# Minibinder mutations against a bacterial cytochrome c

The target is cytochrome c from a Gammaproteobacteria bacterium.

Target sequence: MRFTFSPCRRTEPLRFALATTCWAALEAASAAAAAGLGDGLYSSEQAARGAEAYRATCSSCHALDLRGNSNSPGLRGIGFLFVWEGRSLGEFYTQMRTTMPQESPGSLTEGQYLDILAYILEQNEYPAGDADLANASGELDTVVISTP

Starting binder: PSPELTAAALRASNEELLDVYRQMQHIFRNGIQSPDDQRYKDIFMDLYENNREYREKFDRFLAWKKRQQ

In silico complex, binder last:
Amino acid sequence: MRFTFSPCRRTEPLRFALATTCWAALEAASAAAAAGLGDGLYSSEQAARGAEAYRATCSSCHALDLRGNSNSPGLRGIGFLFVWEGRSLGEFYTQMRTTMPQESPGSLTEGQYLDILAYILEQNEYPAGDADLANASGELDTVVISTP
Amino acid sequence: PSPELTAAALRASNEELLDVYRQMQHIFRNGIQSPDDQRYKDIFMDLYENNREYREKFDRFLAWKKRQQ
């Protein structure tokens, strides 16, 4: 329950949506490739805000160092990758946003969830970039969680 | 598991292996409670049973862990 992420909530045909949502941008930018976690998808400032939100809201169950405990899964390292590698970042974001905090699911703002996601990405050693992570158009659904 | 995930597993620190050990103990004690538990178990068992280098690494970690007691 508390350490259960439900990966099956996303049953939409993501392969169509991913291709369609990004296609116009790809055609407009001749050098552009699909964004990946190695491209710097969050800013260090966003991750810093996320660290504070994580400490205030998440760390009692997932630990300050993201390693989890006997009742809550770790959010970093190879254990995180065992579950999430190859899945979309949007799936992880949606599961976090709809199920956490356990006592009050969905109670944070979308901005706070994105800030926390940026912090988790930073702690998993994905590189930072110049802009904040956003999901206004479902952009996270196009991002595959890869090994850092 | 992908080649990239396998490589990451082979580079894992003892702290990461401890986290895997603890999670596998949790799953063993409590059974599969979610699809994520099932995926975790499947990936670990595939690495441990089918990758000699990972198995030897994990067994070395277990020996190290015993010495910490």

All structures and outcomes here were computed rather than measured, so real binding may differ.

## Helix 3 and position 29

The first mutant, p.Leu47Phe, had lower predicted affinity than the starting design. Both side chains packed against target Phe82 from the binder's helix 3, so the ring found no new partner and may have fitted less well than leucine.

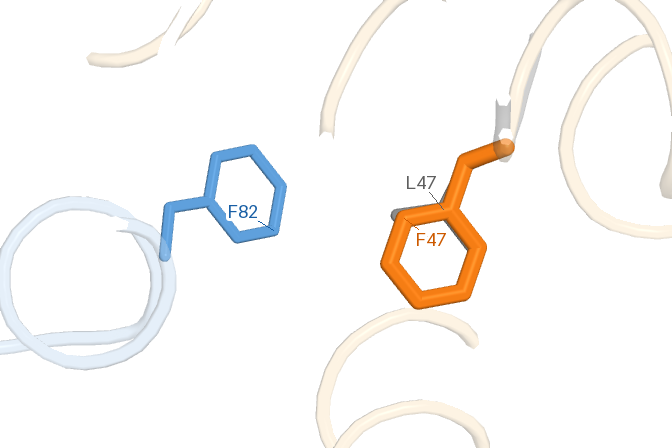
p.Leu47Phe beside target Phe82, with the old side chain gray, the new one orange and target residues blue. Dashes in these pictures mark polar contacts in a single prediction; the text follows the consensus of the predictions, so the two can differ.

With p.Tyr40Ala, predicted binding was far weaker. Tyr40, also on helix 3, had covered target Gly79, Phe82 and Val83, and the mutant could not be placed reliably. A methyl group probably left too much of this nonpolar patch uncovered.

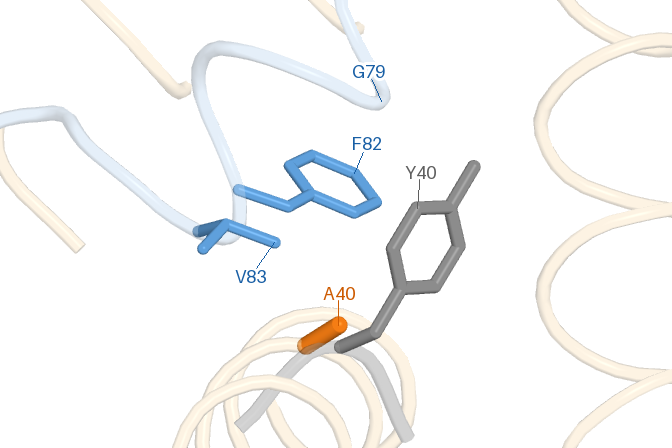
p.Tyr40Ala with target Gly79, Phe82 and Val83.

The mutation p.Arg29Glu gave much higher predicted affinity, and this became the best design so far. Neither side chain at this helix 2 position made a lasting target contact, and binder Ala12 lost its packing on target Ile78. The contacts do not explain the gain, though a more negative binder might suit a site containing target Arg67, Arg76 and Arg87.

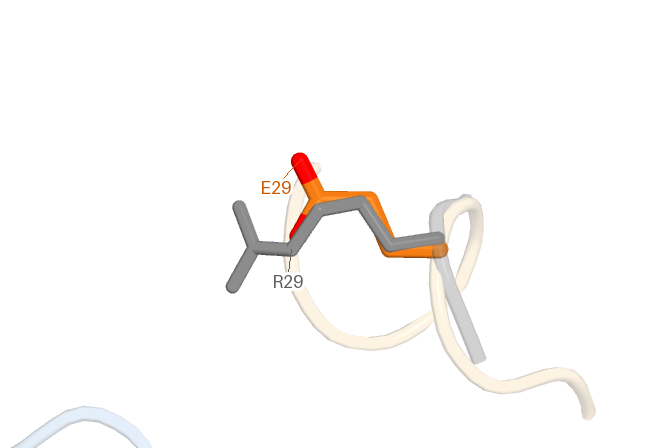
p.Arg29Glu, with no target residue close enough to draw.

On that background, p.Tyr40Met left predicted affinity about the same and was not kept. Methionine still packed on target Phe82 and Val83, though not Gly79. Binder Ala9 gained contact with target Phe82, while binder Glu16 lost its hydrogen bond to the target Ile78 backbone. Position 40 apparently needed nonpolar reach more than an aromatic ring.

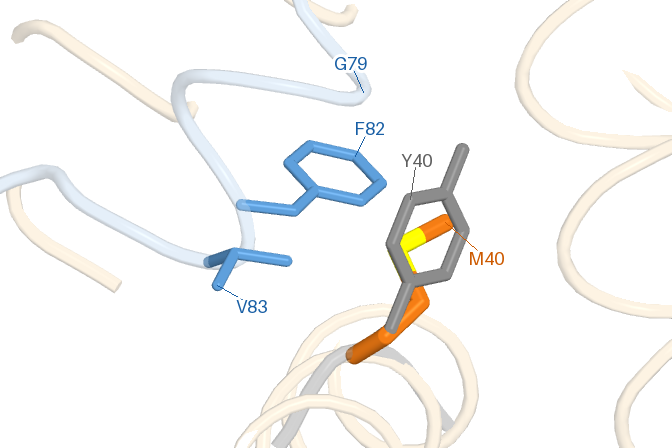
p.Tyr40Met with target Gly79, Phe82 and Val83.

Predicted binding was much weaker for p.Ile43Thr. Like isoleucine, threonine packed on target Phe82 from helix 3. It also hydrogen-bonded to that residue's backbone, but binder Arg39 lost its own bond there. The likely result was a smaller nonpolar surface with no net polar gain.

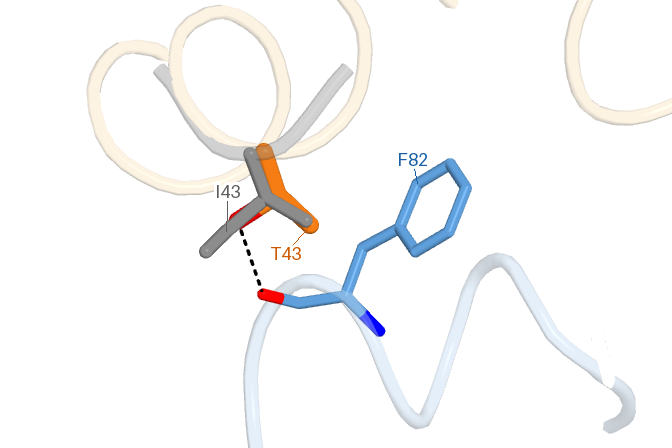
p.Ile43Thr beside target Phe82.

## Helix 2

Combining p.Leu18Glu, p.Val20Trp and p.Leu47Phe made predicted affinity far lower. Binder Leu18 had only grazed target Arg67, whereas Val20 had packed on target Ile78 and Phe82. The mutant had no dependable binding pose. Tryptophan may have overfilled valine's space, but it was not tested separately, and Phe47 was already unfavorable alone.

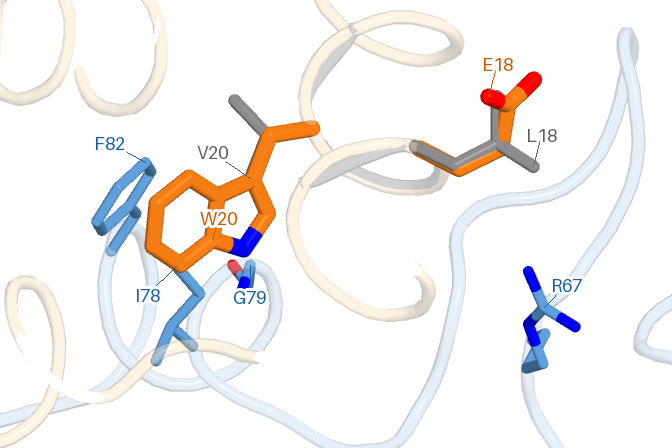
p.Val20Trp and p.Leu18Glu laid onto the earlier design's pose, with target Arg67, Ile78, Gly79 and Phe82.

For p.Glu16Arg, too, predicted binding was far weaker. Glu16 had packed on target Ile78 and hydrogen-bonded to its backbone, and with arginine the model found no convincing placement. A carboxylate can accept a hydrogen bond from a backbone NH, a job that arginine's side chain cannot take over.

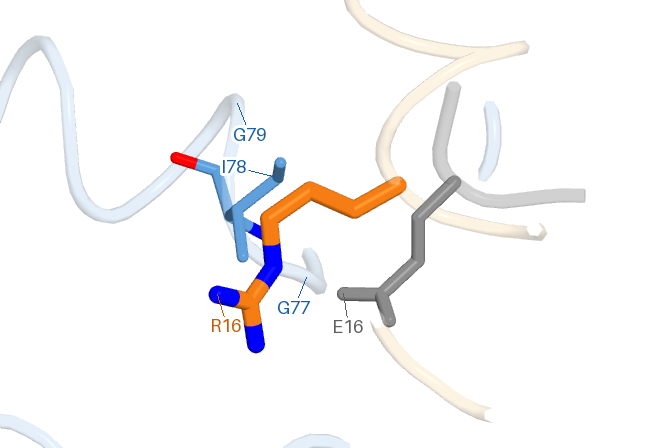
p.Glu16Arg laid onto the earlier design's pose, with target Gly77, Ile78 and Gly79.

The p.Asp19Gly mutant had lower predicted affinity. Asp19 had rested against target Arg67 and formed a salt bridge with it. Glycine made no stable contact, and binder Glu16 stopped packing on target Ile78. Both the lost charge pair and glycine's tendency to loosen helices could have contributed.

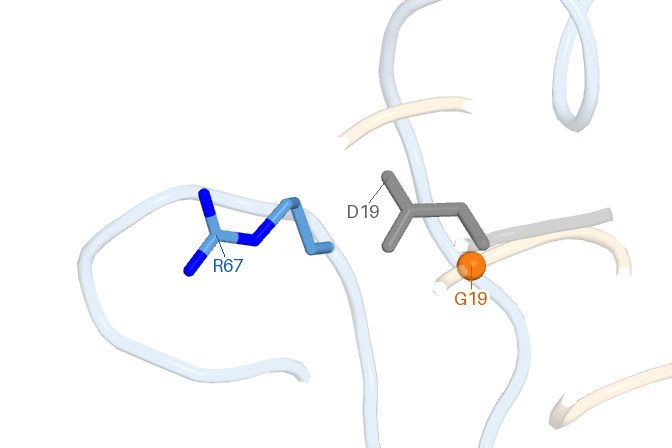
p.Asp19Gly near target Arg67.

## Helix 1 and the helix 3 contacts

Next came p.Ala8Gln, with much weaker predicted binding. Ala8 on helix 1 had only brushed target Ile78 and Thr147, while glutamine packed on target Ile78 and Pro148. Closer contact did not help, perhaps because a long polar side chain was a poor fit between these nonpolar residues.

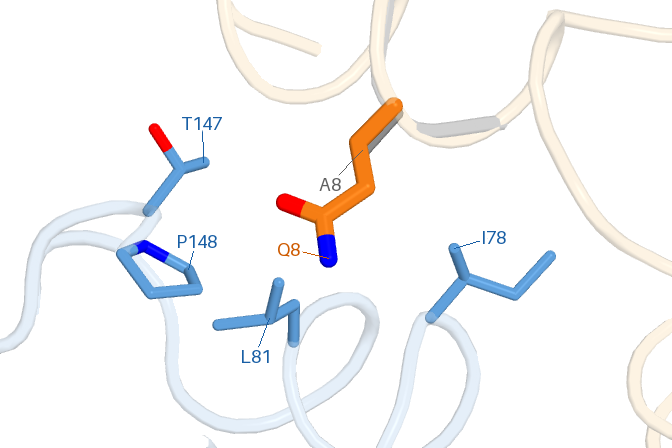
p.Ala8Gln with the old binder laid onto the new pose, showing target Ile78, Leu81, Thr147 and Pro148.

Together, p.Ala8Arg, p.Asp36Gly and p.Arg39Trp gave far lower predicted affinity. Arg8 packed on target Ile78 and Thr147. On helix 3, Gly36 scarcely reached target Val83 and lacked aspartate's salt bridge to target Arg87 and hydrogen bond to Gln95. Trp39 still leaned on target Arg87 but lost arginine's packing on Val83 and its bonds to the backbone of target Phe82, Val83 and Glu85. Dismantling this polar network was a plausible cause, although no mutation was isolated.

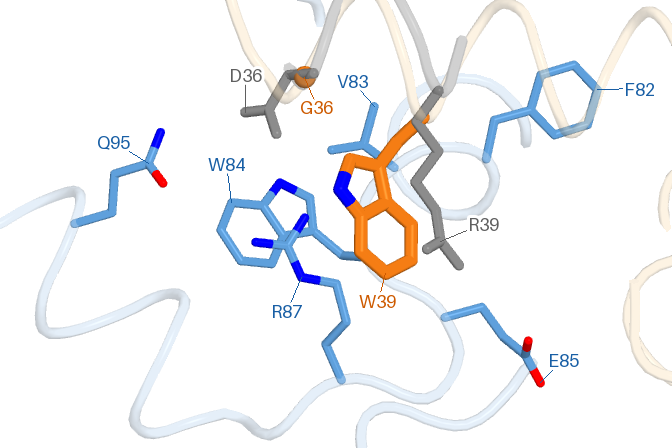
p.Arg39Trp and p.Asp36Gly with target Phe82, Val83, Trp84, Glu85, Arg87 and Gln95.

Predicted binding was also far weaker with p.Leu5Thr, p.Ala12Met and p.Tyr40Ile combined. Binder Leu5 had packed on target Leu81, Phe82 and Glu85, the loop residue Ala12 had just reached target Ile78, and Tyr40 had covered the patch around target Phe82. The mutant's pose was uncertain. Shorter, β-branched side chains at 5 and 40 may have lacked reach, but the effects could not be separated.

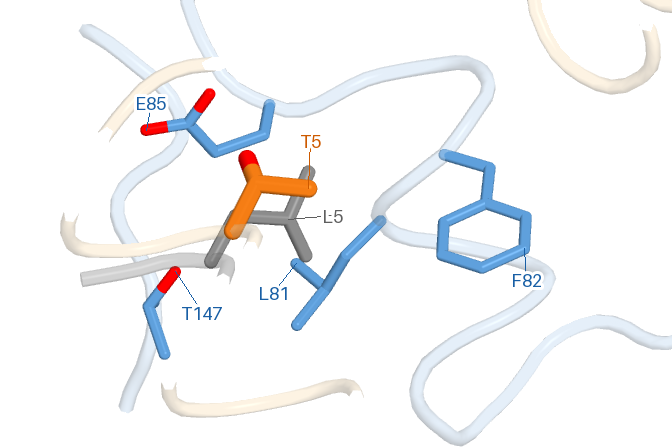
p.Leu5Thr laid onto the earlier design's pose, with target Leu81, Phe82, Glu85 and Thr147.

Reversing a helix 1 charge with p.Glu4Arg left predicted affinity much lower. Both side chains packed on target Thr147, and arginine removed a like-charge pairing with target Glu85, so the local contacts offer little explanation. Binder Glu16 did lose its packing on target Ile78, and positive charge near a helix's N-terminus is generally less favorable than negative charge.

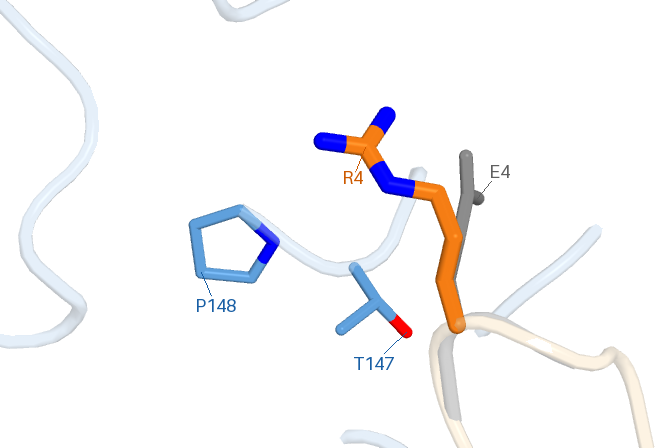
p.Glu4Arg with the old binder laid onto the new pose, showing target Thr147 and Pro148.

## The central patch and its surroundings

The mutant carrying p.Arg22Gln, p.Tyr40Met and p.Tyr54Phe had stronger predicted binding and became the best design so far. On helix 2, Arg22 had sat near the like charge of target Arg67. Gln22 instead packed on target Asn69 and Ser70 and hydrogen-bonded to the Ser70 backbone. Met40 covered target Gly79, Phe82 and Val83, while Phe54 on helix 4, like the tyrosine, hardly touched target Phe82.

Elsewhere, binder Ala9 and Ala12 gained packing on target Phe82 and Ile78, respectively. Binder Glu16 shifted its packing from target Ile78 to Gly77, and Asp19 gave up its salt bridge to target Arg67. Since Met40 alone had been neutral, Gln22 was an appealing explanation, but an unproven one.

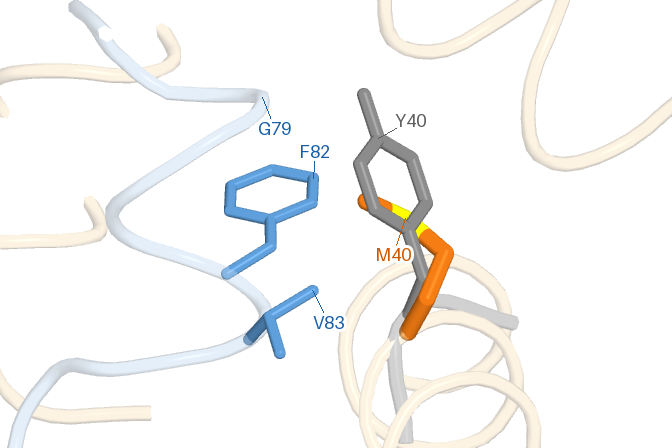
p.Tyr40Met with target Gly79, Phe82 and Val83.

Adding p.Asp36Asn left predicted affinity essentially unchanged, and it was not retained. Asparagine kept the packing on target Val83 and the bond to Gln95, and replaced the salt bridge to target Arg87 with a hydrogen bond. Binder Gln22 lost its bond to target Ser70. Hydrogen bonding seemed sufficient at position 36, even without charge.

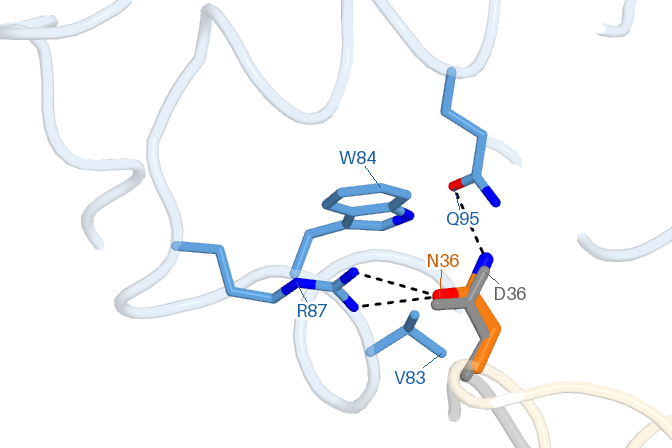
p.Asp36Asn with target Val83, Trp84, Arg87 and Gln95.

With p.Glu4Ala, p.Met24Leu and p.Lys41Tyr together, predicted binding was weaker. Ala4 still packed on target Thr147, and binder positions 24 and 41 had no persistent target contact before or after. Binder Asp19 regained its salt bridge to target Arg67 but lost a bond to the target Gly74 backbone. Binder Glu16 lost its packing on target Gly77 and its bond to Ile78. These shifts may have mattered, but could not be assigned to one mutation.

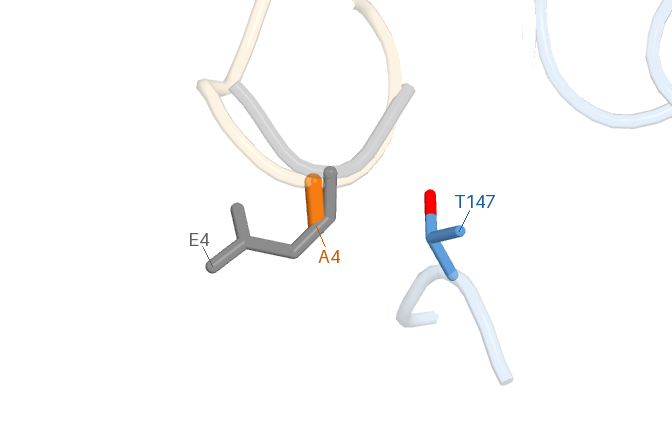
p.Glu4Ala beside target Thr147.

Repeated on the newer background, p.Ile43Thr again gave much lower predicted affinity. Threonine packed on target Phe82 and bonded to its backbone, while binder Arg39 lost that bond and lay against the like-charged target Arg87. The repeat strengthened the case for a fully nonpolar side chain at 43.

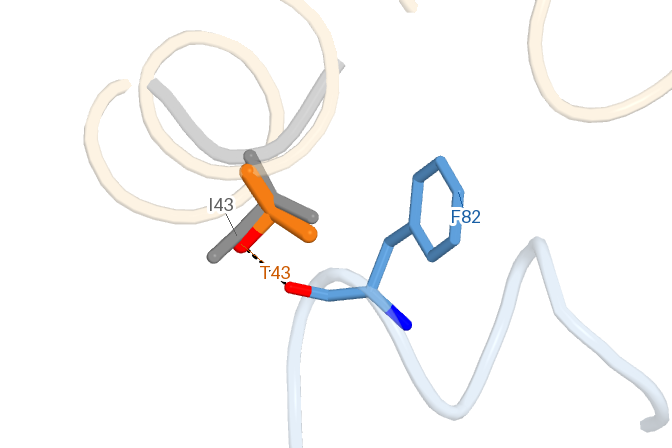
p.Ile43Thr beside target Phe82.

The combination of p.Ser13Pro, p.Asp46Ser and p.Lys66Arg had far weaker predicted binding. None of these binder positions, in a loop, helix 3 and helix 4 respectively, held a target contact in either form. Yet binder Gln22 lost its contacts with target Asn69 and Ser70. The effect was presumably indirect, perhaps through proline reshaping the loop before helix 2.

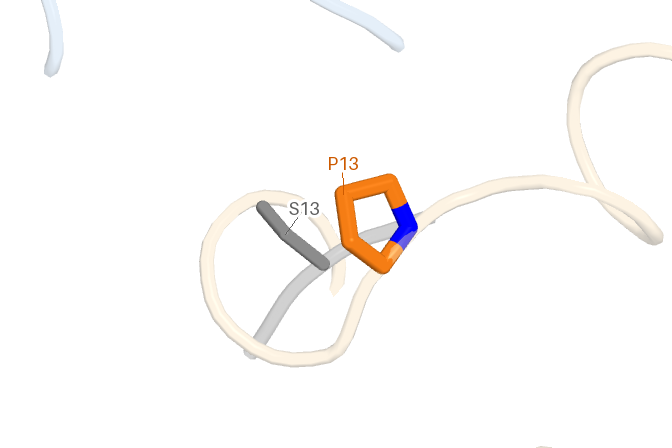
p.Ser13Pro, with no target residue close enough to draw.

By itself, p.Met24Leu made no appreciable difference to predicted affinity and was not kept. Neither side chain engaged the target from helix 2. Binder Glu16 regained packing on target Ile78, and Gln22 lost its bond to target Ser70. The earlier loss with Leu24 therefore probably involved Ala4, Tyr41 or the combination.

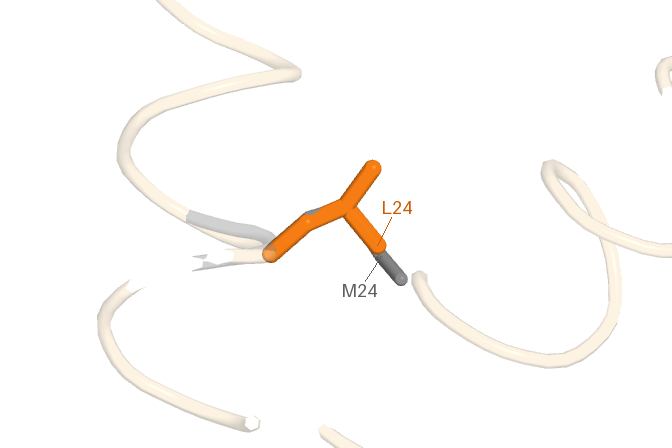
p.Met24Leu, with no target residue close enough to draw.

## The whole interface

The best design overall carried p.Arg22Gln, p.Arg29Glu, p.Tyr40Met and p.Tyr54Phe. Its interface was confidently modelled, and its predicted affinity was far higher than that of the starting design.

Final binder: PSPELTAAALRASNEELLDVYQQMQHIFENGIQSPDDQRMKDIFMDLYENNREFREKFDRFLAWKKRQQ

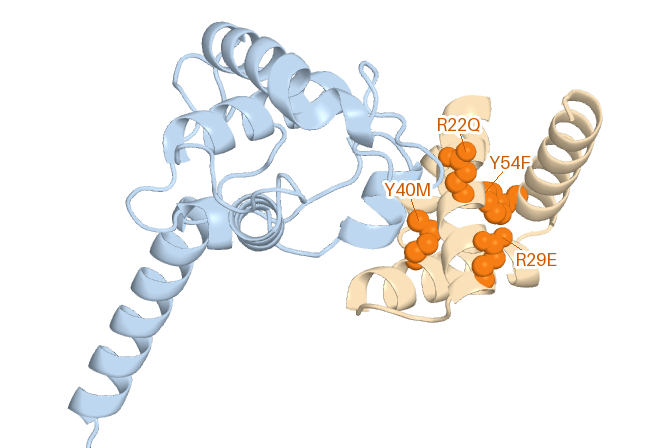
The final complex, with the target pale blue, the binder pale orange and side chains that differ from the start as orange spheres.

The predictions favored a close-fitting nonpolar cover over target Ile78, Phe82 and Val83, supplied by binder Leu5, Ala9, Ala12, Val20, Met40, Ile43, Phe44 and Leu47. Position 40 accepted tyrosine or methionine, 43 preferred isoleucine to threonine, 47 preferred leucine to phenylalanine, and 8 did best staying small.

Around that cover, the favored designs had polar side chains reaching the target backbone: Glu16 to Ile78, Asp19 to Gly74, Gln23 to Gly79, and Arg39 to Phe82 and Glu85. Binder Gln22 lay against target Asn69 and Ser70, and either aspartate or asparagine at 36 served target Arg87 and Gln95.

The predictions also favored glutamate over arginine at binder positions 4, 16 and 29, even though 29 made no lasting contact. Beyond those arginines, they argued against alanine at 40, glycine at 19, long polar side chains at 8, and gaining a hydrogen bond at the expense of the nonpolar packing on target Phe82.